The target was the group-specific protein from Bacillus.

Target sequence: MDIRYDRYELLELFESEPEDFLIEGAGVYLYRKMDQLGFKVIMIMSVYENTIKLSLSYNEGCVFDVNMEFVERVYTRNEALHIQCSEEKKAIEVRFKPHFAINIREF

Starting nanobody, numbered sequentially rather than by an antibody scheme: QLQLVESGGGLVQAGGSMRLSCAASRNIFFYELGWHRQAPGKQRELVAKIYDGMTYSADSVKGRFTISRDNTKNTVYLQMNSLKVEDTAVYYCAALDVADNEWYWGQGTQVTVSS

Co-folded model of the target and the binder:
Amino acid sequence: MDIRYDRYELLELFESEPEDFLIEGAGVYLYRKMDQLGFKVIMIMSVYENTIKLSLSYNEGCVFDVNMEFVERVYTRNEALHIQCSEEKKAIEVRFKPHFAINIREF
Amino acid sequence: QLQLVESGGGLVQAGGSMRLSCAASRNIFFYELGWHRQAPGKQRELVAKIYDGMTYSADSVKGRFTISRDNTKNTVYLQMNSLKVEDTAVYYCAALDVADNEWYWGQGTQVTVSS
């Protein structure tokens, strides 16, 4: 199963259209947004491969970087991005307000 | 400003191998790096690109050329095997800043494949 997501939810949260990344038409999408503190969240979502690379950048330096596999669903709630893997214990929440905050959940 | 400097080009016989290098002036972690080439009288074309462990190669070079990167040296490589006369071109290193969507280009290195 491909990653389940709603492009309009992501458009509303990131406030920009995604860009095709690496290979146009291969279902690899790049989302990015900067918060008011100058941090940039970068999400590369490979819909057909069920992977997400999530990174946080500040002043061109890497602050956070994780490669998630077996991603089942991506959704938004309360101005936060939720990434859920098929292994129910693995999930990431990225809150967008008041600034970026990342919460890694074990279930 | 990211600076890109290519090296390793030159003359090689058909069927031979050559490795191009591109040194970046700073950390390349958030950059999609790649090689493009331009033969005389032709449009510049993508050869291969890499971001982290994700790679792409054009069909014309698939199986013969391999792109790789070494983040500790801020360097990207293009290993070219089974070279053909048609591979003759100026090869350019290119980088896309994934965080800011800005492109950077090197000056190019000539690769000439003789029959």

Nothing here was measured at the bench: all structures and effects on binding are a model's predictions.

## Step 1: F30L

The binder's Phe30, in CDR1, lay across target residues Ile42, Ser55, Ser57 and Cys62. Swapping it for leucine left the modelled interaction about level, so the starting design remained the current lead. Leucine still reached Ser57 and Cys62, which apparently sufficed here, although binder Asn101 also slipped off target Arg32.

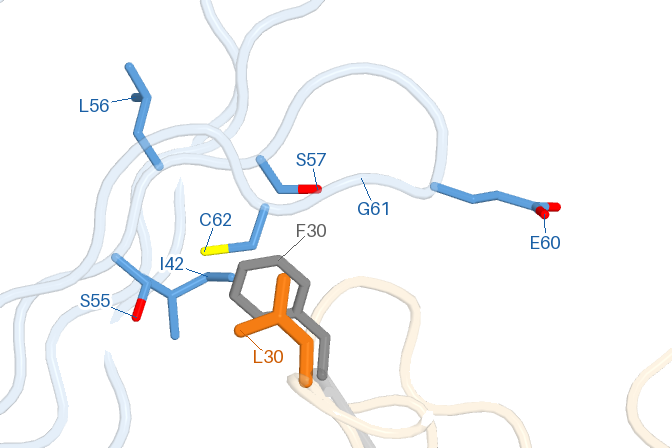
F30L near Ile42, Ser55, Ser57 and Cys62, with the old side chain gray, the new one orange and target residues blue. Dashes in these pictures mark polar contacts in a single prediction; only those that persist from model to model count as bonds in the text.

## Step 2: F30I/M54Y

Phe30 became isoleucine, while tyrosine replaced Met54, which rested on the target's Leu22 and Ile44. The pair underperformed badly in silico and was dropped. No reliable pose emerged, so β-branching at 30 and extra bulk at 54 were both suspects.

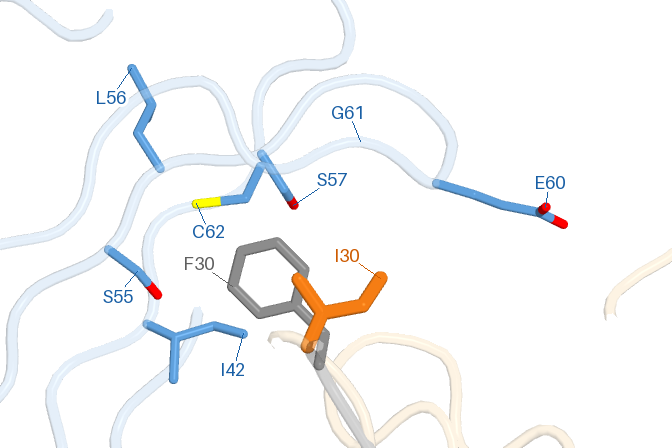
F30I beside target Ile42, Ser57 and Cys62.

## Step 3: K49F/V98M

Binder Lys49 leaned on target Leu22 and hydrogen-bonded to its backbone. Val98, in CDR3, touched target Phe21 and Leu30 and made a backbone hydrogen bond with Arg32. With both swapped, the modelled interaction became far weaker and the pose uncertain. Phenylalanine cannot supply lysine's hydrogen bond, and methionine may have been too long, but neither was tested alone.

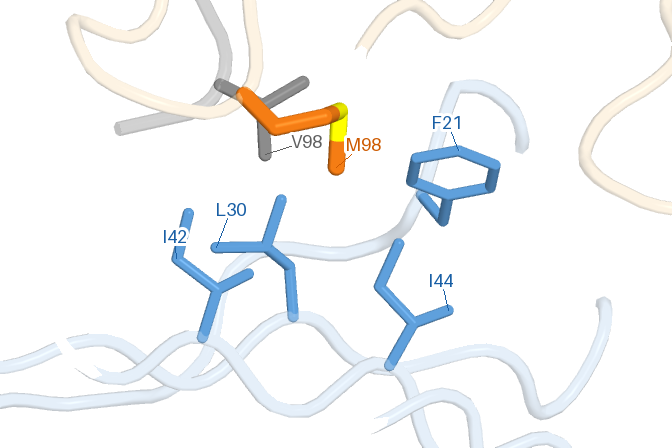
V98M among target Phe21, Leu30, Ile42 and Ile44.

## Step 4: F30I/Y51F/Y56F

Alongside isoleucine at 30, this step removed the hydroxyls from Tyr51, which met target Phe21, Ile44 and Lys53, and from Tyr56, which met target Ile23. The variant heavily underperformed the current lead in silico and could not be placed with confidence. F30I, shared with step 2, was a plausible cause, though the hydroxyls may also have mattered.

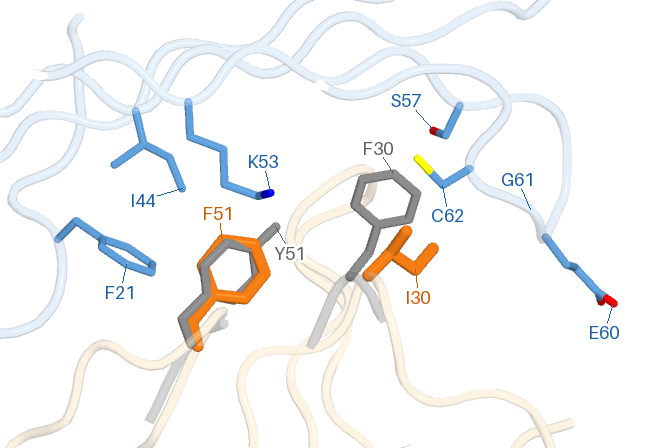
F30I and Y51F with target Phe21, Ile44, Lys53, Ser57 and Cys62.

## Step 5: E32Y/M54F/Y56F

All three binder residues bordered one target loop: Glu32 touched Phe21 and Leu22, Met54 touched Leu22 and the strand residue Ile44, and Tyr56 touched Ile23. The swaps weakened the modelled interaction sharply. New rings at 32 and 54 might have crowded the loop, but there was no dependable structure to check.

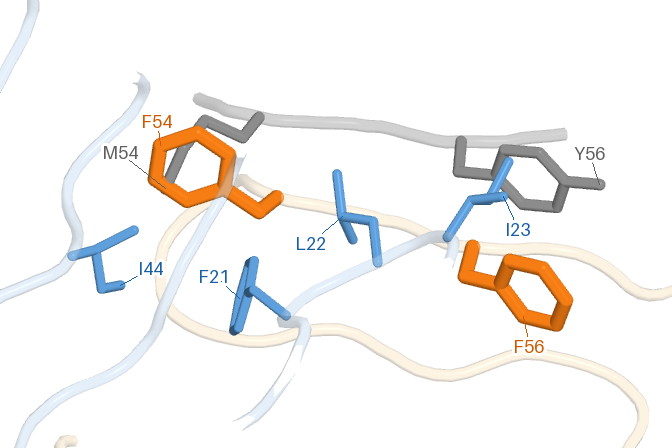
M54F and Y56F near target Phe21, Leu22, Ile23 and Ile44.

## Step 6: Y56S

Tyr56, the binder's contact with target Ile23, was cut back to serine. That alone made the modelled interaction far weaker and left the pose unresolved. The ring probably provided hydrophobic cover, or support for CDR2, that a small polar side chain could not.

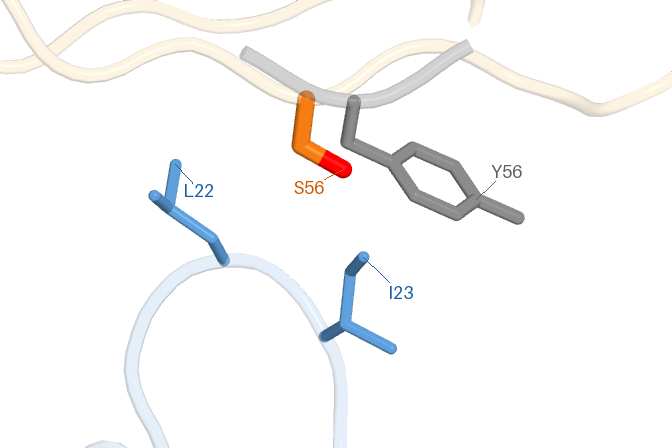
Y56S next to target Leu22 and Ile23.

## Step 7: F29V/F30V

Valines replaced both Phe30 and its neighbour Phe29, which lay against target Cys62 and Asp65. In silico, the design underperformed by a wide margin, with no convincing pose. The shorter side chains may have failed to reach the target's strands.

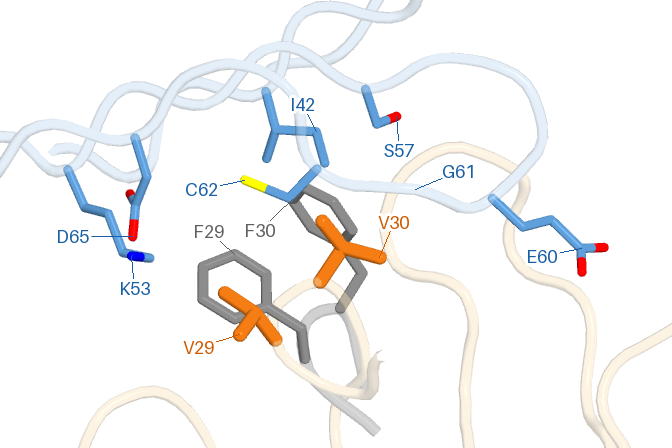
F29V and F30V facing target Ile42, Ser57, Cys62 and Asp65.

## Step 8: F30V

Here valine replaced only Phe30, over target Ile42, Ser55, Ser57 and Cys62. Again the modelled interaction was far weaker and the placement uncertain, leaving the starting design as the current lead. This swap could account for step 7 by itself. Since leucine had been tolerated, the site seemed to need more reach than valine offers, or to dislike β-branching.

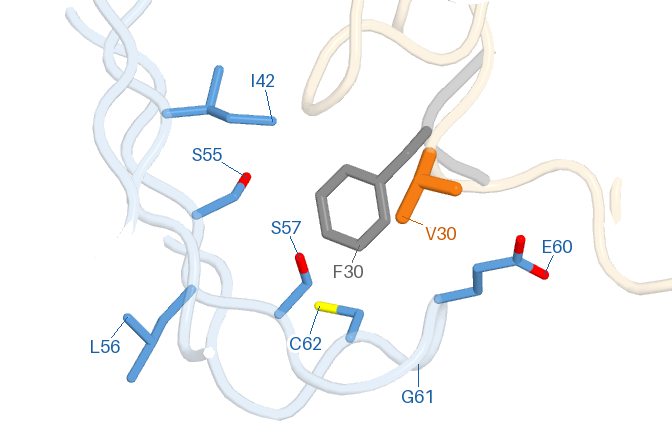
F30V opposite target Ile42, Ser55, Ser57 and Cys62.

## Step 9: D97S

Asp97, in CDR3, had no persistent contact with the target. Its serine variant outperformed the starting design in silico and became the current lead. Ser97 made no steady contact either, and the only addition was binder Asp100 approaching the like-charged target Glu60. The contacts therefore did not explain the gain; an effect on loop shape or overall charge was possible.

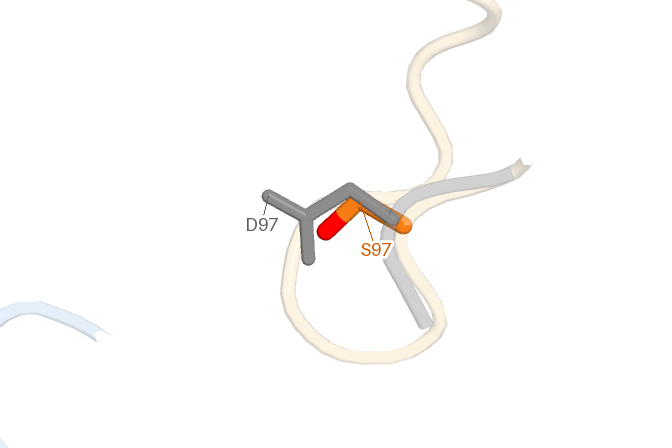
D97S, with no target residue near enough to be drawn.

## Step 10: G53D/V98L/D100N

Binder Gly53 had no regular partner, Val98 sat on target Phe21 and Leu30, and Asp100 formed a salt bridge with target Lys40, near Glu60. Together the swaps weakened the modelled interaction and were not kept. Asp53 found no partner, while Leu98 held Phe21 and the backbone bond to Arg32 but lost target Leu30. Asn100 traded the salt bridge for a hydrogen bond to Glu60, and binder Ala99 gained a backbone bond with Lys40. The lost packing or charge pairing may have outweighed those additions.

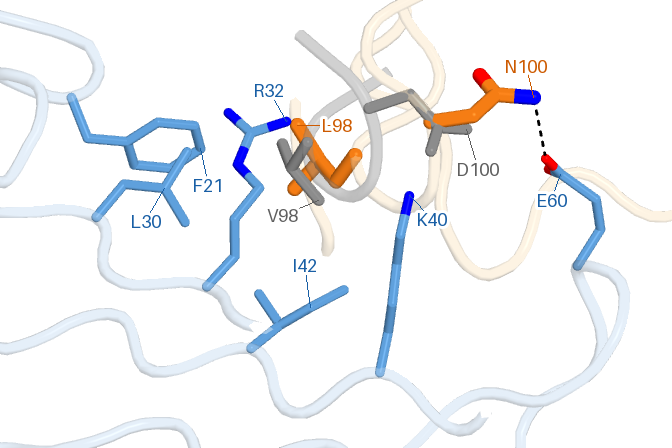
V98L and D100N with target Phe21, Leu30, Arg32, Lys40 and Glu60.

## Step 11: F30L

Leucine was tried again, now alongside Ser97, with Phe30 still covering target Ile42, Ser55, Ser57 and Cys62. This time it underperformed in silico, and the current lead stood. As in step 1, it gave up Ile42 and Ser55, so that loss alone could not explain the different outcome.

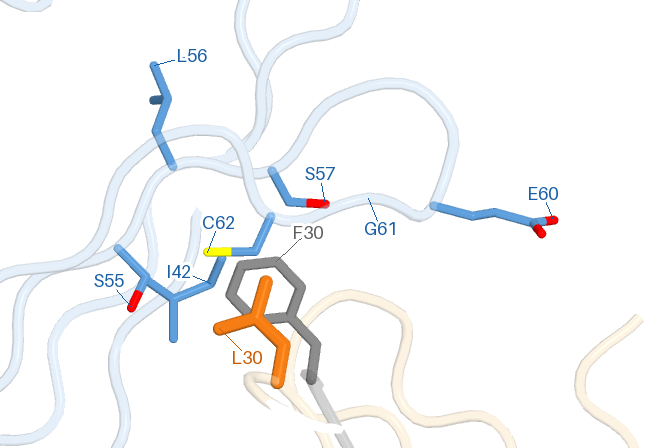
F30L against target Ile42, Ser55, Ser57 and Cys62.

## Step 12: F30D/E32F/D100Y

These swaps removed Phe30 from the target's Ile42 patch, Glu32 from beside target Phe21 and Leu22, and Asp100 from its pairing with target Lys40. The modelled interaction became much weaker, and no trustworthy pose remained. Burying a carboxylate at 30, near target Glu60, looked costly, though the other swaps could have contributed.

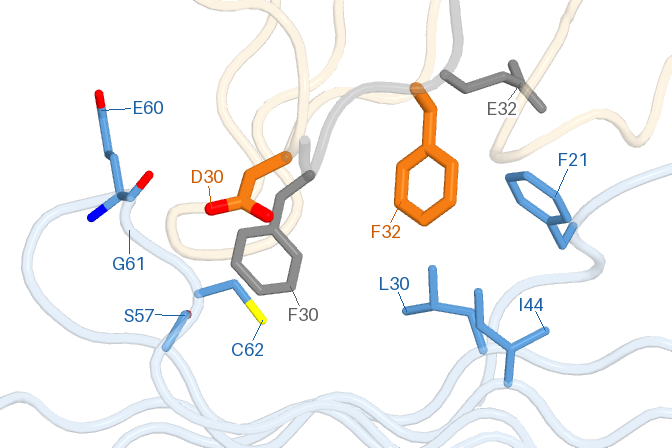
F30D and E32F near target Phe21, Leu30, Ser57, Glu60 and Cys62.

## Step 13: F29E

Glutamate took the place of Phe29, against target Cys62 and Asp65. The variant underperformed severely in silico and was discarded. Its pose was uncertain, but repulsion from Asp65, compounded by loss of the ring's packing, was a reasonable reading.

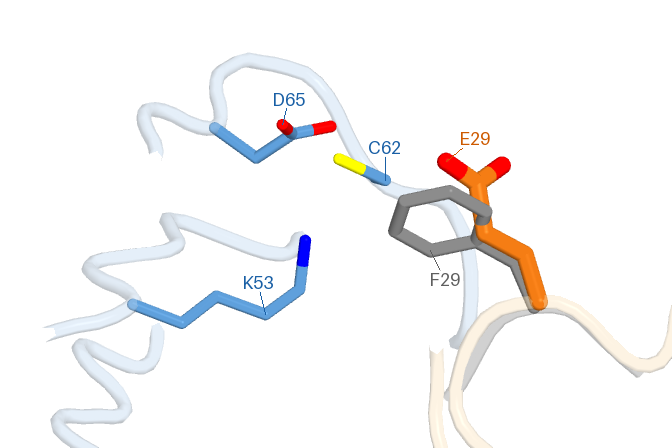
F29E beside target Lys53, Cys62 and Asp65.

## Step 14: F29K/G53D/N101G

Phe29, on target Cys62 and Asp65, now became lysine, and the unengaged Gly53 became aspartate. Glycine replaced Asn101, which in the current lead hydrogen-bonded to target Glu19 and rested on Arg32. The modelled interaction got stronger, and all three swaps were carried forward.

Lys29 formed a salt bridge with Asp65, and binder Asp53 formed another with target Lys53, while Gly101 only grazed Arg32. Packing against Lys53 passed from binder Tyr51 to Met54. Charge complementarity probably helped, and would fit the opposite result with glutamate at 29, but no swap was isolated.

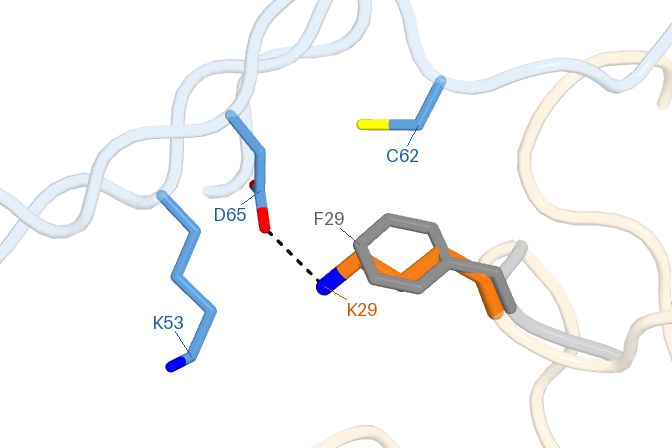
F29K beside target Lys53, Cys62 and Asp65.

## Step 15: Y31K/A99Y

Binder Tyr31 hydrogen-bonded to target Glu60, and Ala99 lightly brushed target Arg32, Lys40, Ile42 and Ser57. Replacing them gave a far weaker modelled interaction, and neither swap was kept. Without a credible pose, the cause was open: tyrosine may have overfilled alanine's space, or lysine may have been a poor substitute for the ring at 31.

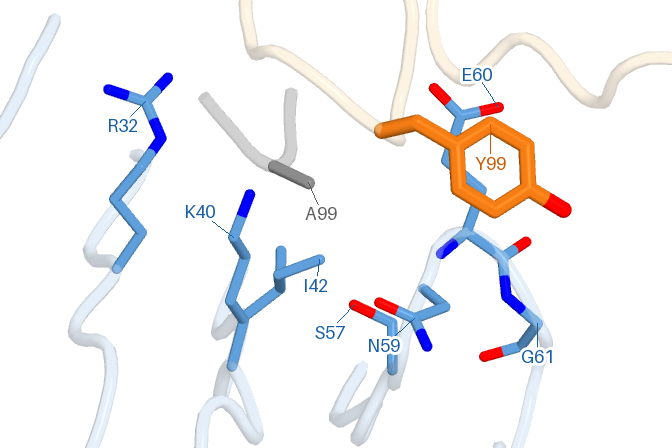
A99Y laid onto the earlier design's pose, among target Arg32, Lys40, Ile42 and Ser57.

## Step 16: V98L

Val98, by now nestled against target Phe21, Leu30 and Ile42, was swapped on its own. Leucine underperformed in silico, so valine stayed. The larger residue kept those contacts and the backbone bond to Arg32, and even reached target Ile44. The contacts offered no explanation, although a strained fit would agree with the earlier leucine and methionine variants.

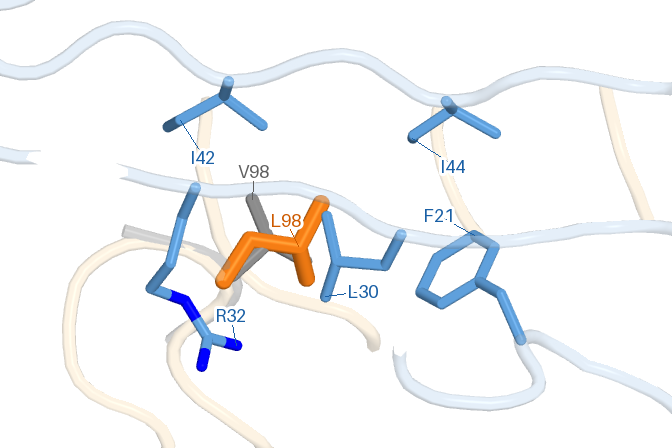
V98L among target Phe21, Leu30, Arg32, Ile42 and Ile44.

## Step 17: Y51M/D52W

In CDR2, Tyr51 lay on target Phe21 and Ile44, and Asp52 formed a salt bridge with target Lys53. The double swap fell far below the current lead in silico and yielded no clear binding mode. Losing the ring, losing the charge or accommodating tryptophan could each have been responsible.

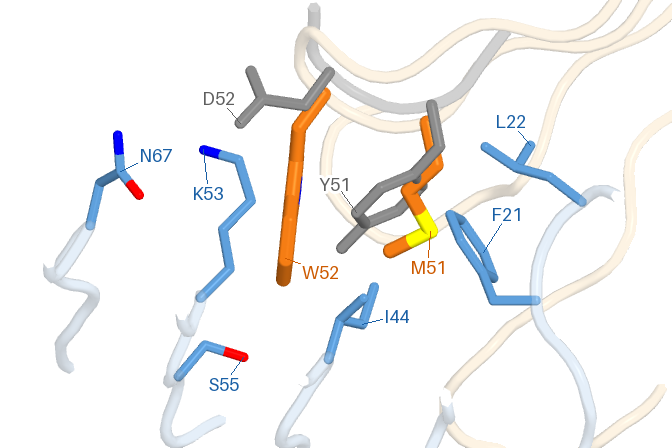
Y51M and D52W near target Phe21, Ile44, Lys53 and Asn67.

## Step 18: F30L/T55I

Leucine once more replaced Phe30 over target Ile42, Ser55, Ser57 and Cys62, and isoleucine replaced binder Thr55, which only skimmed target Leu22. The pair outperformed the current lead in silico and was kept.

Binder Leu30 again held just Ser57 and Cys62, and Ile55 remained marginal at Leu22. Elsewhere, Lys29 settled against target Cys62 and Asp65, and Tyr51 regained target Lys53. A small repositioning of the binder may have helped, but neither swap could be credited alone.

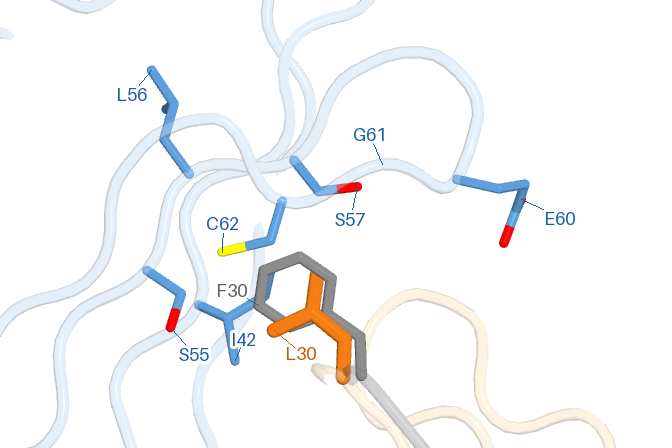
F30L with target Ile42, Ser55, Ser57 and Cys62.

## The resulting design

The best design came from step 18. It carried F29K/F30L/G53D/T55I/D97S/N101G and far outperformed the start in silico, with a confidently predicted interface.

Final sequence: QLQLVESGGGLVQAGGSMRLSCAASRNIKLYELGWHRQAPGKQRELVAKIYDDMIYSADSVKGRFTISRDNTKNTVYLQMNSLKVEDTAVYYCAALSVADGEWYWGQGTQVTVSS

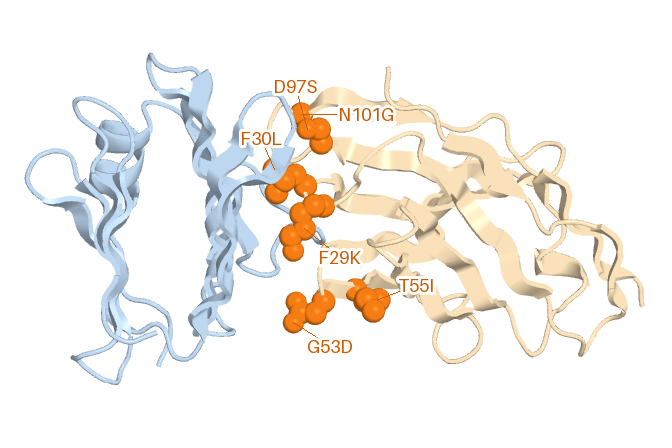
The final complex, with the target pale blue, the binder pale orange and side chains that differ from the start as orange spheres.

## What this target wants

The predictions favored a hydrophobic centre, with binder Tyr51, Met54 and Tyr56 along the target's Phe21 to Ile23 loop and Lys49 bonding to its backbone. In CDR3, a compact Val98 sat on target Phe21, Leu30 and Ile42, while a small Ala99 made backbone bonds with Arg32 and Lys40. Of these positions, only 56 and 98 were tested singly.

Around that centre, the favored design matched charges: binder Arg26 with target Glu60, Lys29 with target Asp65, and aspartates at 52 and 53 with target Lys53. Position 30 suited phenylalanine or, depending on the accompanying residues, leucine. Serine was preferred to aspartate at 97, despite making no steady contact.

The predictions argued against glutamate at 29, valine at 30, serine at 56 and leucine at 98. Isoleucine or aspartate at 30, and new aromatic rings at 32, 49, 52, 54, 99 or 100, also looked risky, though that evidence came only from combined swaps.